# A nanobody against methylated-DNA--protein-cysteine methyltransferase

The target was methylated-DNA--protein-cysteine methyltransferase.

Target sequence: MDGSCIRCYDSPLGRLIITADDIGITEVCFGDGDDVPETDSNPHIDDAIGWLDTYFDGSEPENTVSLHMIGTDFQMSVWDELLKIPYGHTTTYGEIAERIAKMRGIEHMSAQAVGNAIGRNPVAVIVPCHRVIGKDGSMTGYAGGIDRKVGLLRIEGILSE

Starting nanobody, numbered sequentially along its chain: EVQLVESGGGLVQPGGSLRLSCAASGFTFSDYEMSWVRQAPGKGLEWVADIDQDGSYKYYVDSVKGRFTISRDNAKKSLYLQMNSLRAEDTAVYYCARTDEDNPGDLESAHRGQGTLVTVSS

Modelled complex:
Amino acid sequence: MDGSCIRCYDSPLGRLIITADDIGITEVCFGDGDDVPETDSNPHIDDAIGWLDTYFDGSEPENTVSLHMIGTDFQMSVWDELLKIPYGHTTTYGEIAERIAKMRGIEHMSAQAVGNAIGRNPVAVIVPCHRVIGKDGSMTGYAGGIDRKVGLLRIEGILSE
Amino acid sequence: EVQLVESGGGLVQPGGSLRLSCAASGFTFSDYEMSWVRQAPGKGLEWVADIDQDGSYKYYVDSVKGRFTISRDNAKKSLYLQMNSLRAEDTAVYYCARTDEDNPGDLESAHRGQGTLVTVSS
């Protein structure tokens, strides 16, 4: 009963491949590969496309997109923290680690373990892993490439020029 | 000035075990979180495990959980990786690295040694 649907979206930063099931969006990734066999759409993909249209027009999207992210309990905790980063703002790996440590009632959470989970974010752009930067402001680690991370931050007005 | 020297790699059969060591010098070892990262042939760097300054907290990538154990001895300024139940996909050059807690996404910029090769093959 998977009901998986696949659609492509052409963004200014490259083609996105959007995958959803009956519950919600399961994957958004940048892809340059061979033809992806698109299916009929579903309401979740339609919502995601509308969200992406607003985002790439340079505005903060107002609509909600249903997500069905699949991962370990730790990965899910990290991805939930990513969703809380406001449009046009950044945070650091260490700040996310501190929030997770606080939620779990522990004194320490590895920023390296957090960084690894962030890099495994299955839903690019909509789940804003690009808003996590180094403590010194450096742009590091993005599954779609550093150029795309910079591009996303420019769209949000975090980086100029 | 930071020096990290890995050792203990070699050829091992699937299901076998190896223990990697790393000797650290040129910095106050006990002040730093330490990592193991690896690079399979033709692939990029992959984070494997991390251990905090006094060894109280240990973290692993999912693919090695239950098989690998990271440890440290601050008196000897040494980092270790015990690798059990080795699989062909564990074949890689293994690097000892000083964790950059401020910028963990940049594995290439971390201070690391020259690496030690682990080959898991029949």

All structures and binding outcomes here were predicted by computation, not measured.

## CDR2 and the base of CDR3

The first trial made Ser56→Thr, and predicted binding went up relative to the starting design. Neither serine nor threonine at this CDR2 position kept steady contact with the target. Next door, however, the binder's Tyr57 gained a hydrogen bond to the backbone of target Glu107. The branched threonine may have helped by steadying the loop. This variant became the incumbent, the best design so far and the base for further mutations.

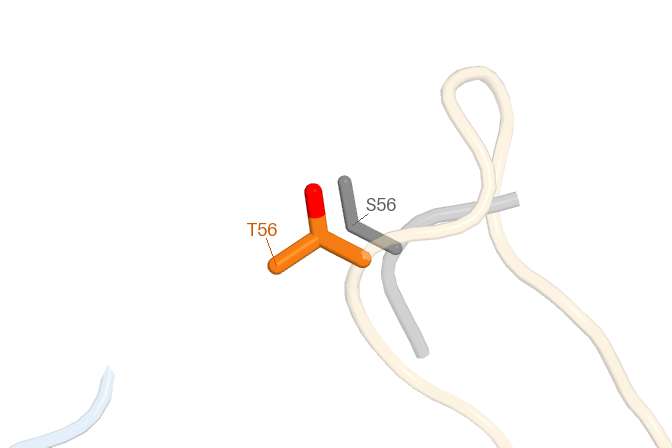
Ser56→Thr, with the old side chain gray and the new one orange; target residues, blue in close-ups, are too distant to appear here. Dashes in these pictures mark polar contacts in a single prediction; the text counts only contacts that most of the models share.

The binder carrying Thr99→Val was predicted to bind far less well than the incumbent. At the base of CDR3, threonine had only grazed target Gln112, whereas valine packed against it. Valine has a methyl where threonine has a hydroxyl, so the site may prefer some polarity, but the contacts did not explain so large a loss. Thr99 stayed.

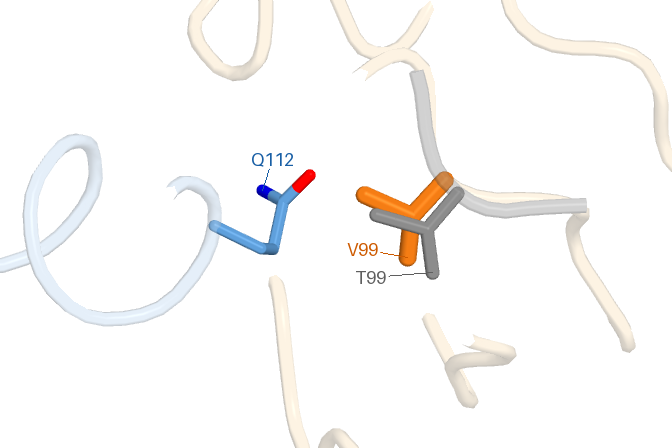
Thr99→Val beside target Gln112.

The Tyr57→Asp variant's affinity was estimated to be far lower than the incumbent's. Tyrosine had lain against target His108 and hydrogen-bonded to the Glu107 backbone, while aspartate scarcely reached His108. In CDR3, the backbone hydrogen bond between binder Asp102 and target Lys135 also disappeared. A short carboxylate was probably a poor substitute for a ring, particularly near an acidic target residue, and tyrosine was retained.

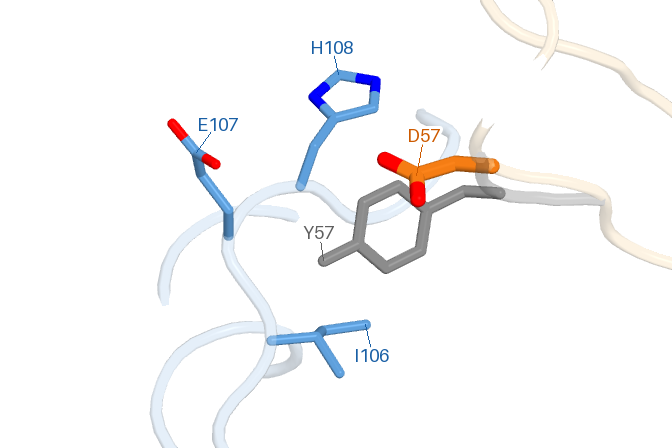
Tyr57→Asp with target Ile106, Glu107 and His108.

## The target loops around Lys135 and His108

Against the incumbent, Asp102→Tyr lost heavily on predicted binding. This CDR3 residue kept its backbone hydrogen bond and packing with target Lys135 and added contact with neighboring Asp136. Elsewhere, binder Glu33 lost its hydrogen bond to target Ser110, and binder Tyr57 traded its bond to the target's Glu107 backbone for another with that residue. Such rearrangements may have outweighed the extra packing. The mutation was dropped.

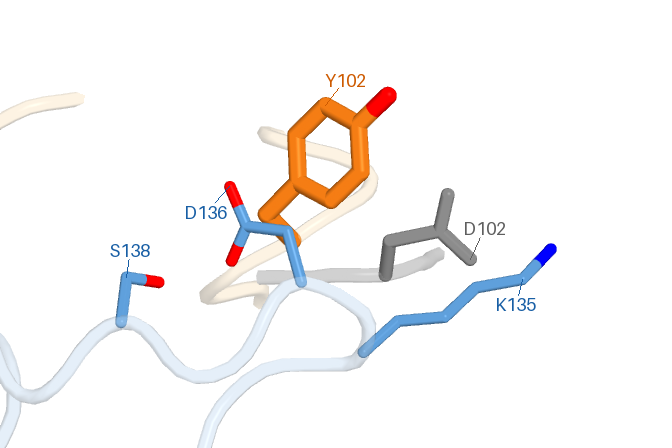
Asp102→Tyr with target Lys135, Asp136 and Ser138.

For Tyr57→His, the computed call was that binding went down. Histidine still rested against target His108 but lacked the hydrogen bond to the Glu107 backbone. The penalty was milder than with aspartate, suggesting that a ring did part of the job at this position and that tyrosine's longer reach did more. The incumbent stood.

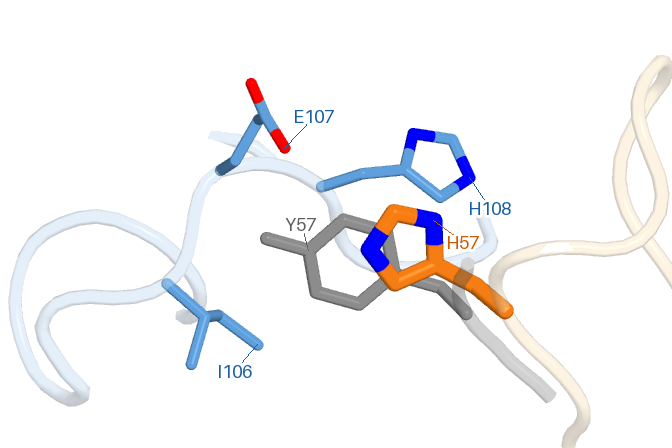
Tyr57→His with target Ile106, Glu107 and His108.

Carrying Tyr57→His + Asn103→Gln, the binder fell far short of the incumbent in modelled binding. His57 now merely brushed target Ile106. In CDR3, Gln103 kept asparagine's hydrogen bond to target Ser138 and added one to Asp136. The pair fared worse than Tyr57→His alone, so the longer amide probably carried a cost despite its extra bond, although it was never tested separately. Neither mutation was kept.

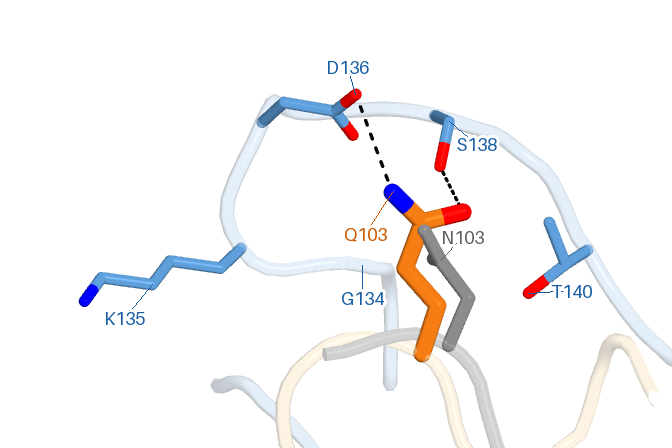
Asn103→Gln among target Gly134, Lys135, Asp136, Ser138 and Thr140.

The affinity of the Tyr59→Val + Asp102→Glu variant was estimated to be far below the incumbent's. In CDR2, Tyr59 had hydrogen-bonded to the target's His108 backbone and packed against Met109, Ser110 and Ala113, while binder Asp102 had held target Lys135. The variant could not be placed reliably on the target, leaving no new contacts to interpret. Losing the broad aromatic surface was a plausible cause, but the two mutations could not be disentangled, and both were discarded.

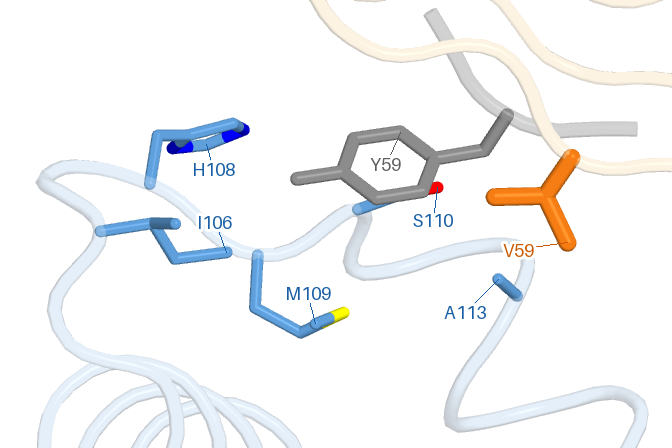
Tyr59→Val with target Ile106, His108, Met109, Ser110 and Ala113.

## CDR3 and the target helix around Gln112

Set against the incumbent, Asn103→Tyr was predicted to lose by a wide margin. The ring packed against target Gly134 and Ser138 and hydrogen-bonded to Asp136, but asparagine's bond to Ser138 was gone. So were the hydrogen bonds from binder Glu33, Tyr57 and Asp102 to target Ser110, Glu107 and Lys135, respectively. Accommodating the bulk apparently disturbed distant parts of the interface, and Asn103 remained.

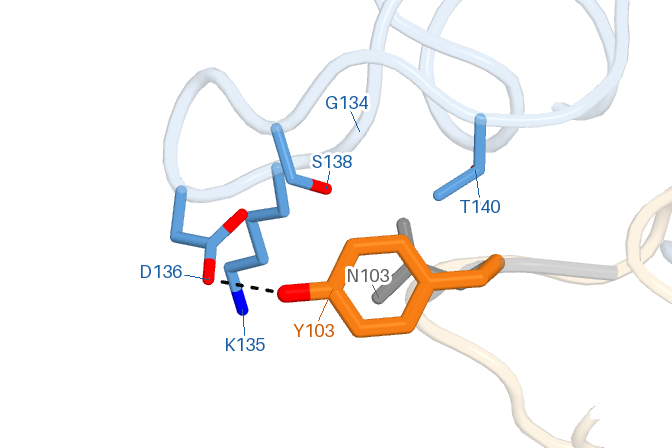
Asn103→Tyr with target Gly134, Lys135, Asp136, Ser138 and Thr140.

With Pro104→His, predicted binding dropped sharply. Proline had nestled against target Tyr93, Ala111 and Gln112, with a backbone hydrogen bond to Gln112. The histidine variant gave no trustworthy bound arrangement. Proline offers a compact nonpolar surface and restricts the backbone, and either property could have mattered to the fit of CDR3. It was left in place.

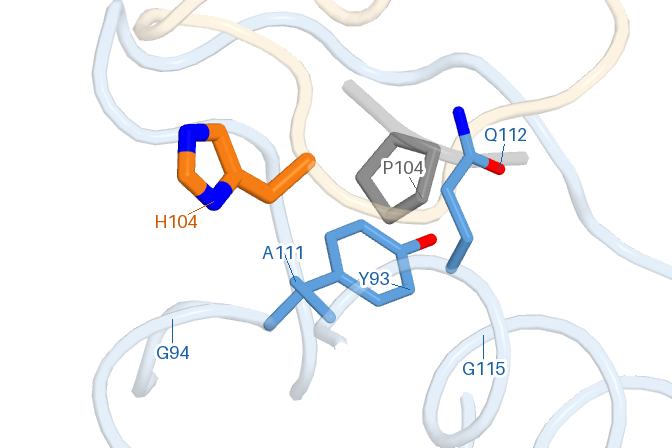
Pro104→His with target Tyr93, Gly94, Ala111, Gln112 and Gly115.

The binder carrying Tyr59→Trp roughly matched the incumbent in predicted binding. Tryptophan gave up the hydrogen bond to the target's His108 backbone but covered His108, Met109, Ser110 and Ala113. Binder Asp50 also gained packing against target Ser110 and Gln112. The added surface may have offset the missing bond. With no clear advantage to the change, Tyr59 was kept.

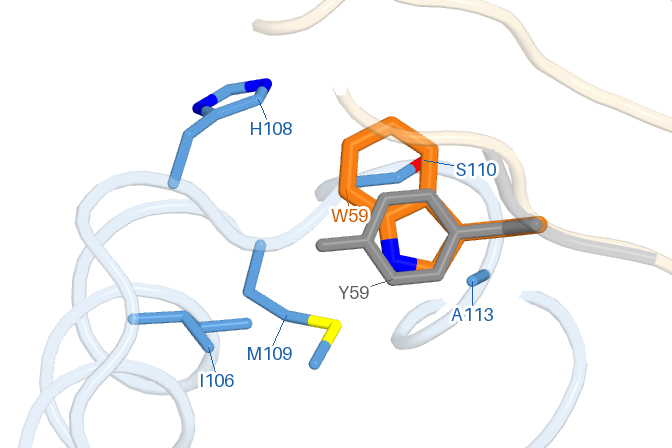
Tyr59→Trp with target Ile106, His108, Met109, Ser110 and Ala113.

The Asp102→Trp variant's affinity was estimated to be higher than the incumbent's. The residue let go of target Lys135 and packed against Gln112 on the helix, while binder Asn103 gained contact with target Gly134 and a hydrogen bond to Asp136. Tyrosine at this position had stayed with Lys135 and fared badly, so the switch of partner probably mattered more than aromatic character alone. The bond from binder Glu33 to target Ser110 was lost here too, making it an unlikely sole cause of tyrosine's result. Trp102 joined Thr56 in the new incumbent.

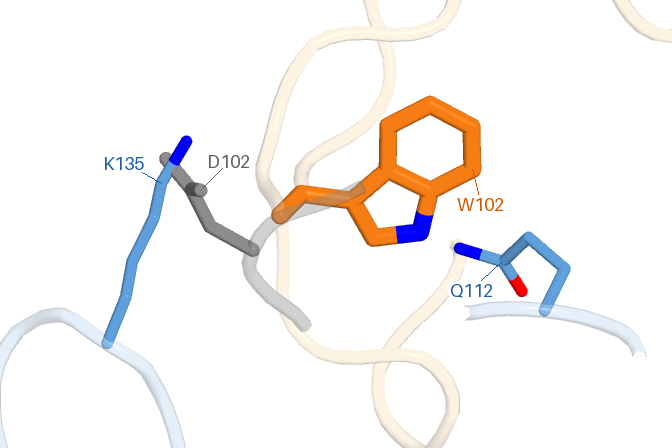
Asp102→Trp with target Gln112 and Lys135.

## CDR2 beside target His108

Against that incumbent, Asp52→Asn + Gln53→Lys won on predicted binding. Asp52 had made only glancing contact with target His108, whereas Asn52 packed against it. That histidine also gained packing from binder Glu33 and a further hydrogen bond from binder Tyr59. Position 53 had no lasting target contact before or after. Both mutations shifted CDR2 toward positive charge, which might suit a target loop bearing Glu107, but neither could be credited alone. They were carried forward together.

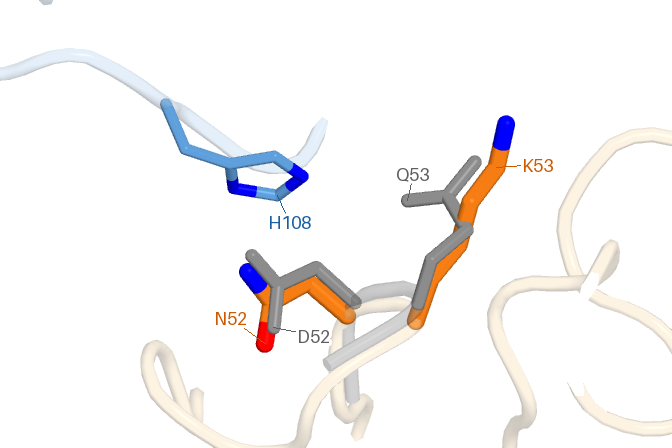
Asp52→Asn + Gln53→Lys with target His108.

## CDR3 between target Tyr93 and the Lys135 loop

The prediction for Asn103→Ala was that binding went down. Asparagine had touched target Gly134 and hydrogen-bonded to Asp136 and Ser138, while alanine only packed against Thr140. Binder Asp62 also lost its bond to target Gln75, and binder Pro104 its contact with target Gly115. Taken with the glutamine and tyrosine results, this suggested that the position needed a polar group with a short reach. Asparagine stayed.

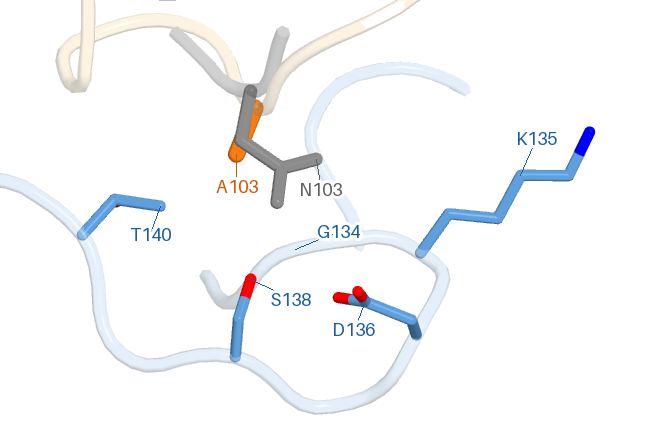
Asn103→Ala with target Gly134, Lys135, Asp136, Ser138 and Thr140.

The binder carrying Pro104→Tyr was modelled as binding much more weakly than the incumbent. Tyrosine still met target Tyr93, Ala111 and Gln112, but no longer Gly115, and the nanobody shifted on the target. New interactions appeared, including a salt bridge from binder Glu101 to target Lys135. Meanwhile, binder Glu33 and Asn52 lost their packing against target His108, as did binder Tyr57 against target Ile106. As with histidine, a larger ring seemed unable to reproduce proline's fit, and the mutation was rejected.

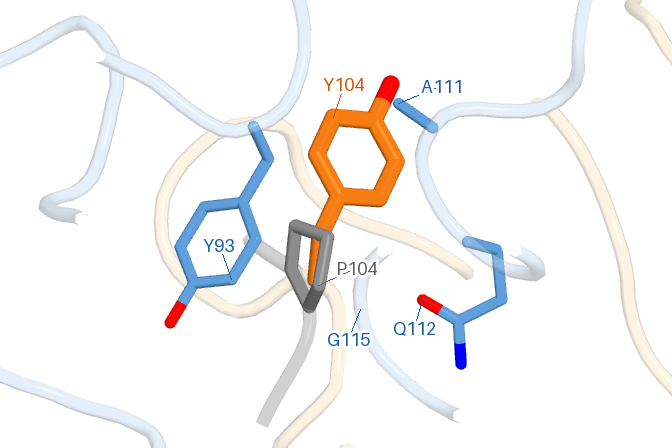
Pro104→Tyr with target Tyr93, Ala111, Gln112 and Gly115.

The affinity of the Trp102→Asp reversion was estimated to be close to the incumbent's. Tryptophan's packing and backbone hydrogen bond with target Gln112 gave way to the original contacts with Lys135. Binder Asn103 and Pro104 gained hydrogen bonds to target Thr140 and Gln112, while binder Asp62 and Thr99 lost theirs to target Gln75 and Gln112. Tryptophan's earlier advantage thus seemed to depend on context, fading once Asn52 and Lys53 were present. The incumbent kept Trp102.

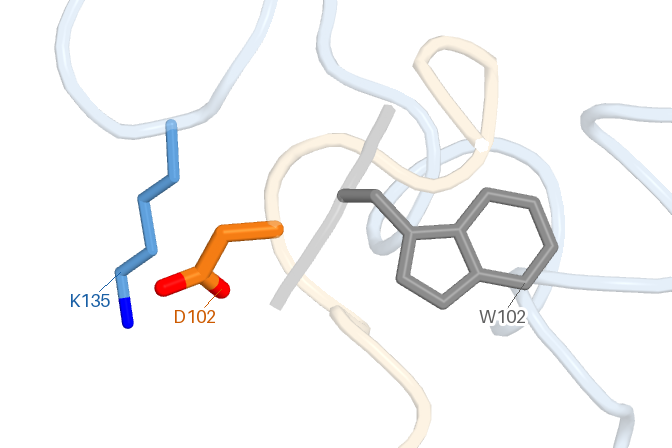
Trp102→Asp beside target Lys135, with the old binder laid onto the new pose.

## The interface as a whole

The best design carried Asp52→Asn + Gln53→Lys + Ser56→Thr + Asp102→Trp. It was predicted to bind far better than the starting nanobody, and its interface was modelled with confidence.

Final sequence: EVQLVESGGGLVQPGGSLRLSCAASGFTFSDYEMSWVRQAPGKGLEWVADINKDGTYKYYVDSVKGRFTISRDNAKKSLYLQMNSLRAEDTAVYYCARTDEWNPGDLESAHRGQGTLVTVSS

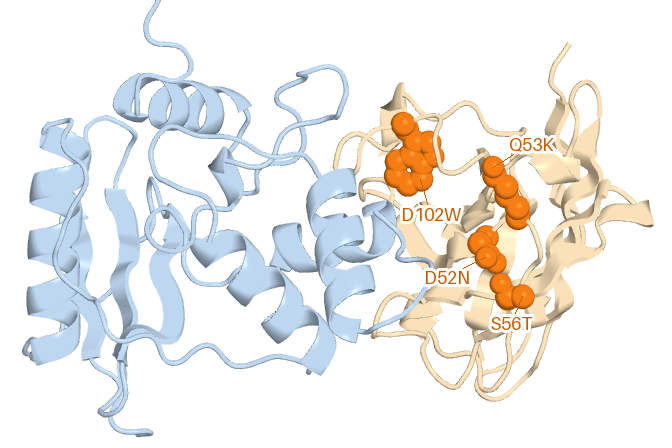
The final complex, with the target pale blue, the binder pale orange and the side chains that differ from the start as orange spheres.

The predictions favored a binder that held the target's His108 loop with CDR2 and reached its Gln112 helix and Lys135 loop with CDR3. In CDR2, that meant tyrosine at 57 for packing and a hydrogen bond to the target backbone, and a large aromatic, tyrosine or tryptophan, at 59. Threonine at 56 and the Asn52 and Lys53 pair added to predicted binding. Binder Trp47 and Asp50 also lay against the helix but were never varied.

In CDR3, the predictions favored threonine at 99, the short amide of asparagine at 103 and compact proline at 104. Position 102 could take tryptophan facing target Gln112 or aspartate facing target Lys135. The changes to avoid were smaller side chains at 57, valine at 99, tyrosine at 102, lengthening or truncating 103, and aromatic rings at 104. Extra local contacts were a poor guide to predicted binding, since several mutations that added them fared far worse overall.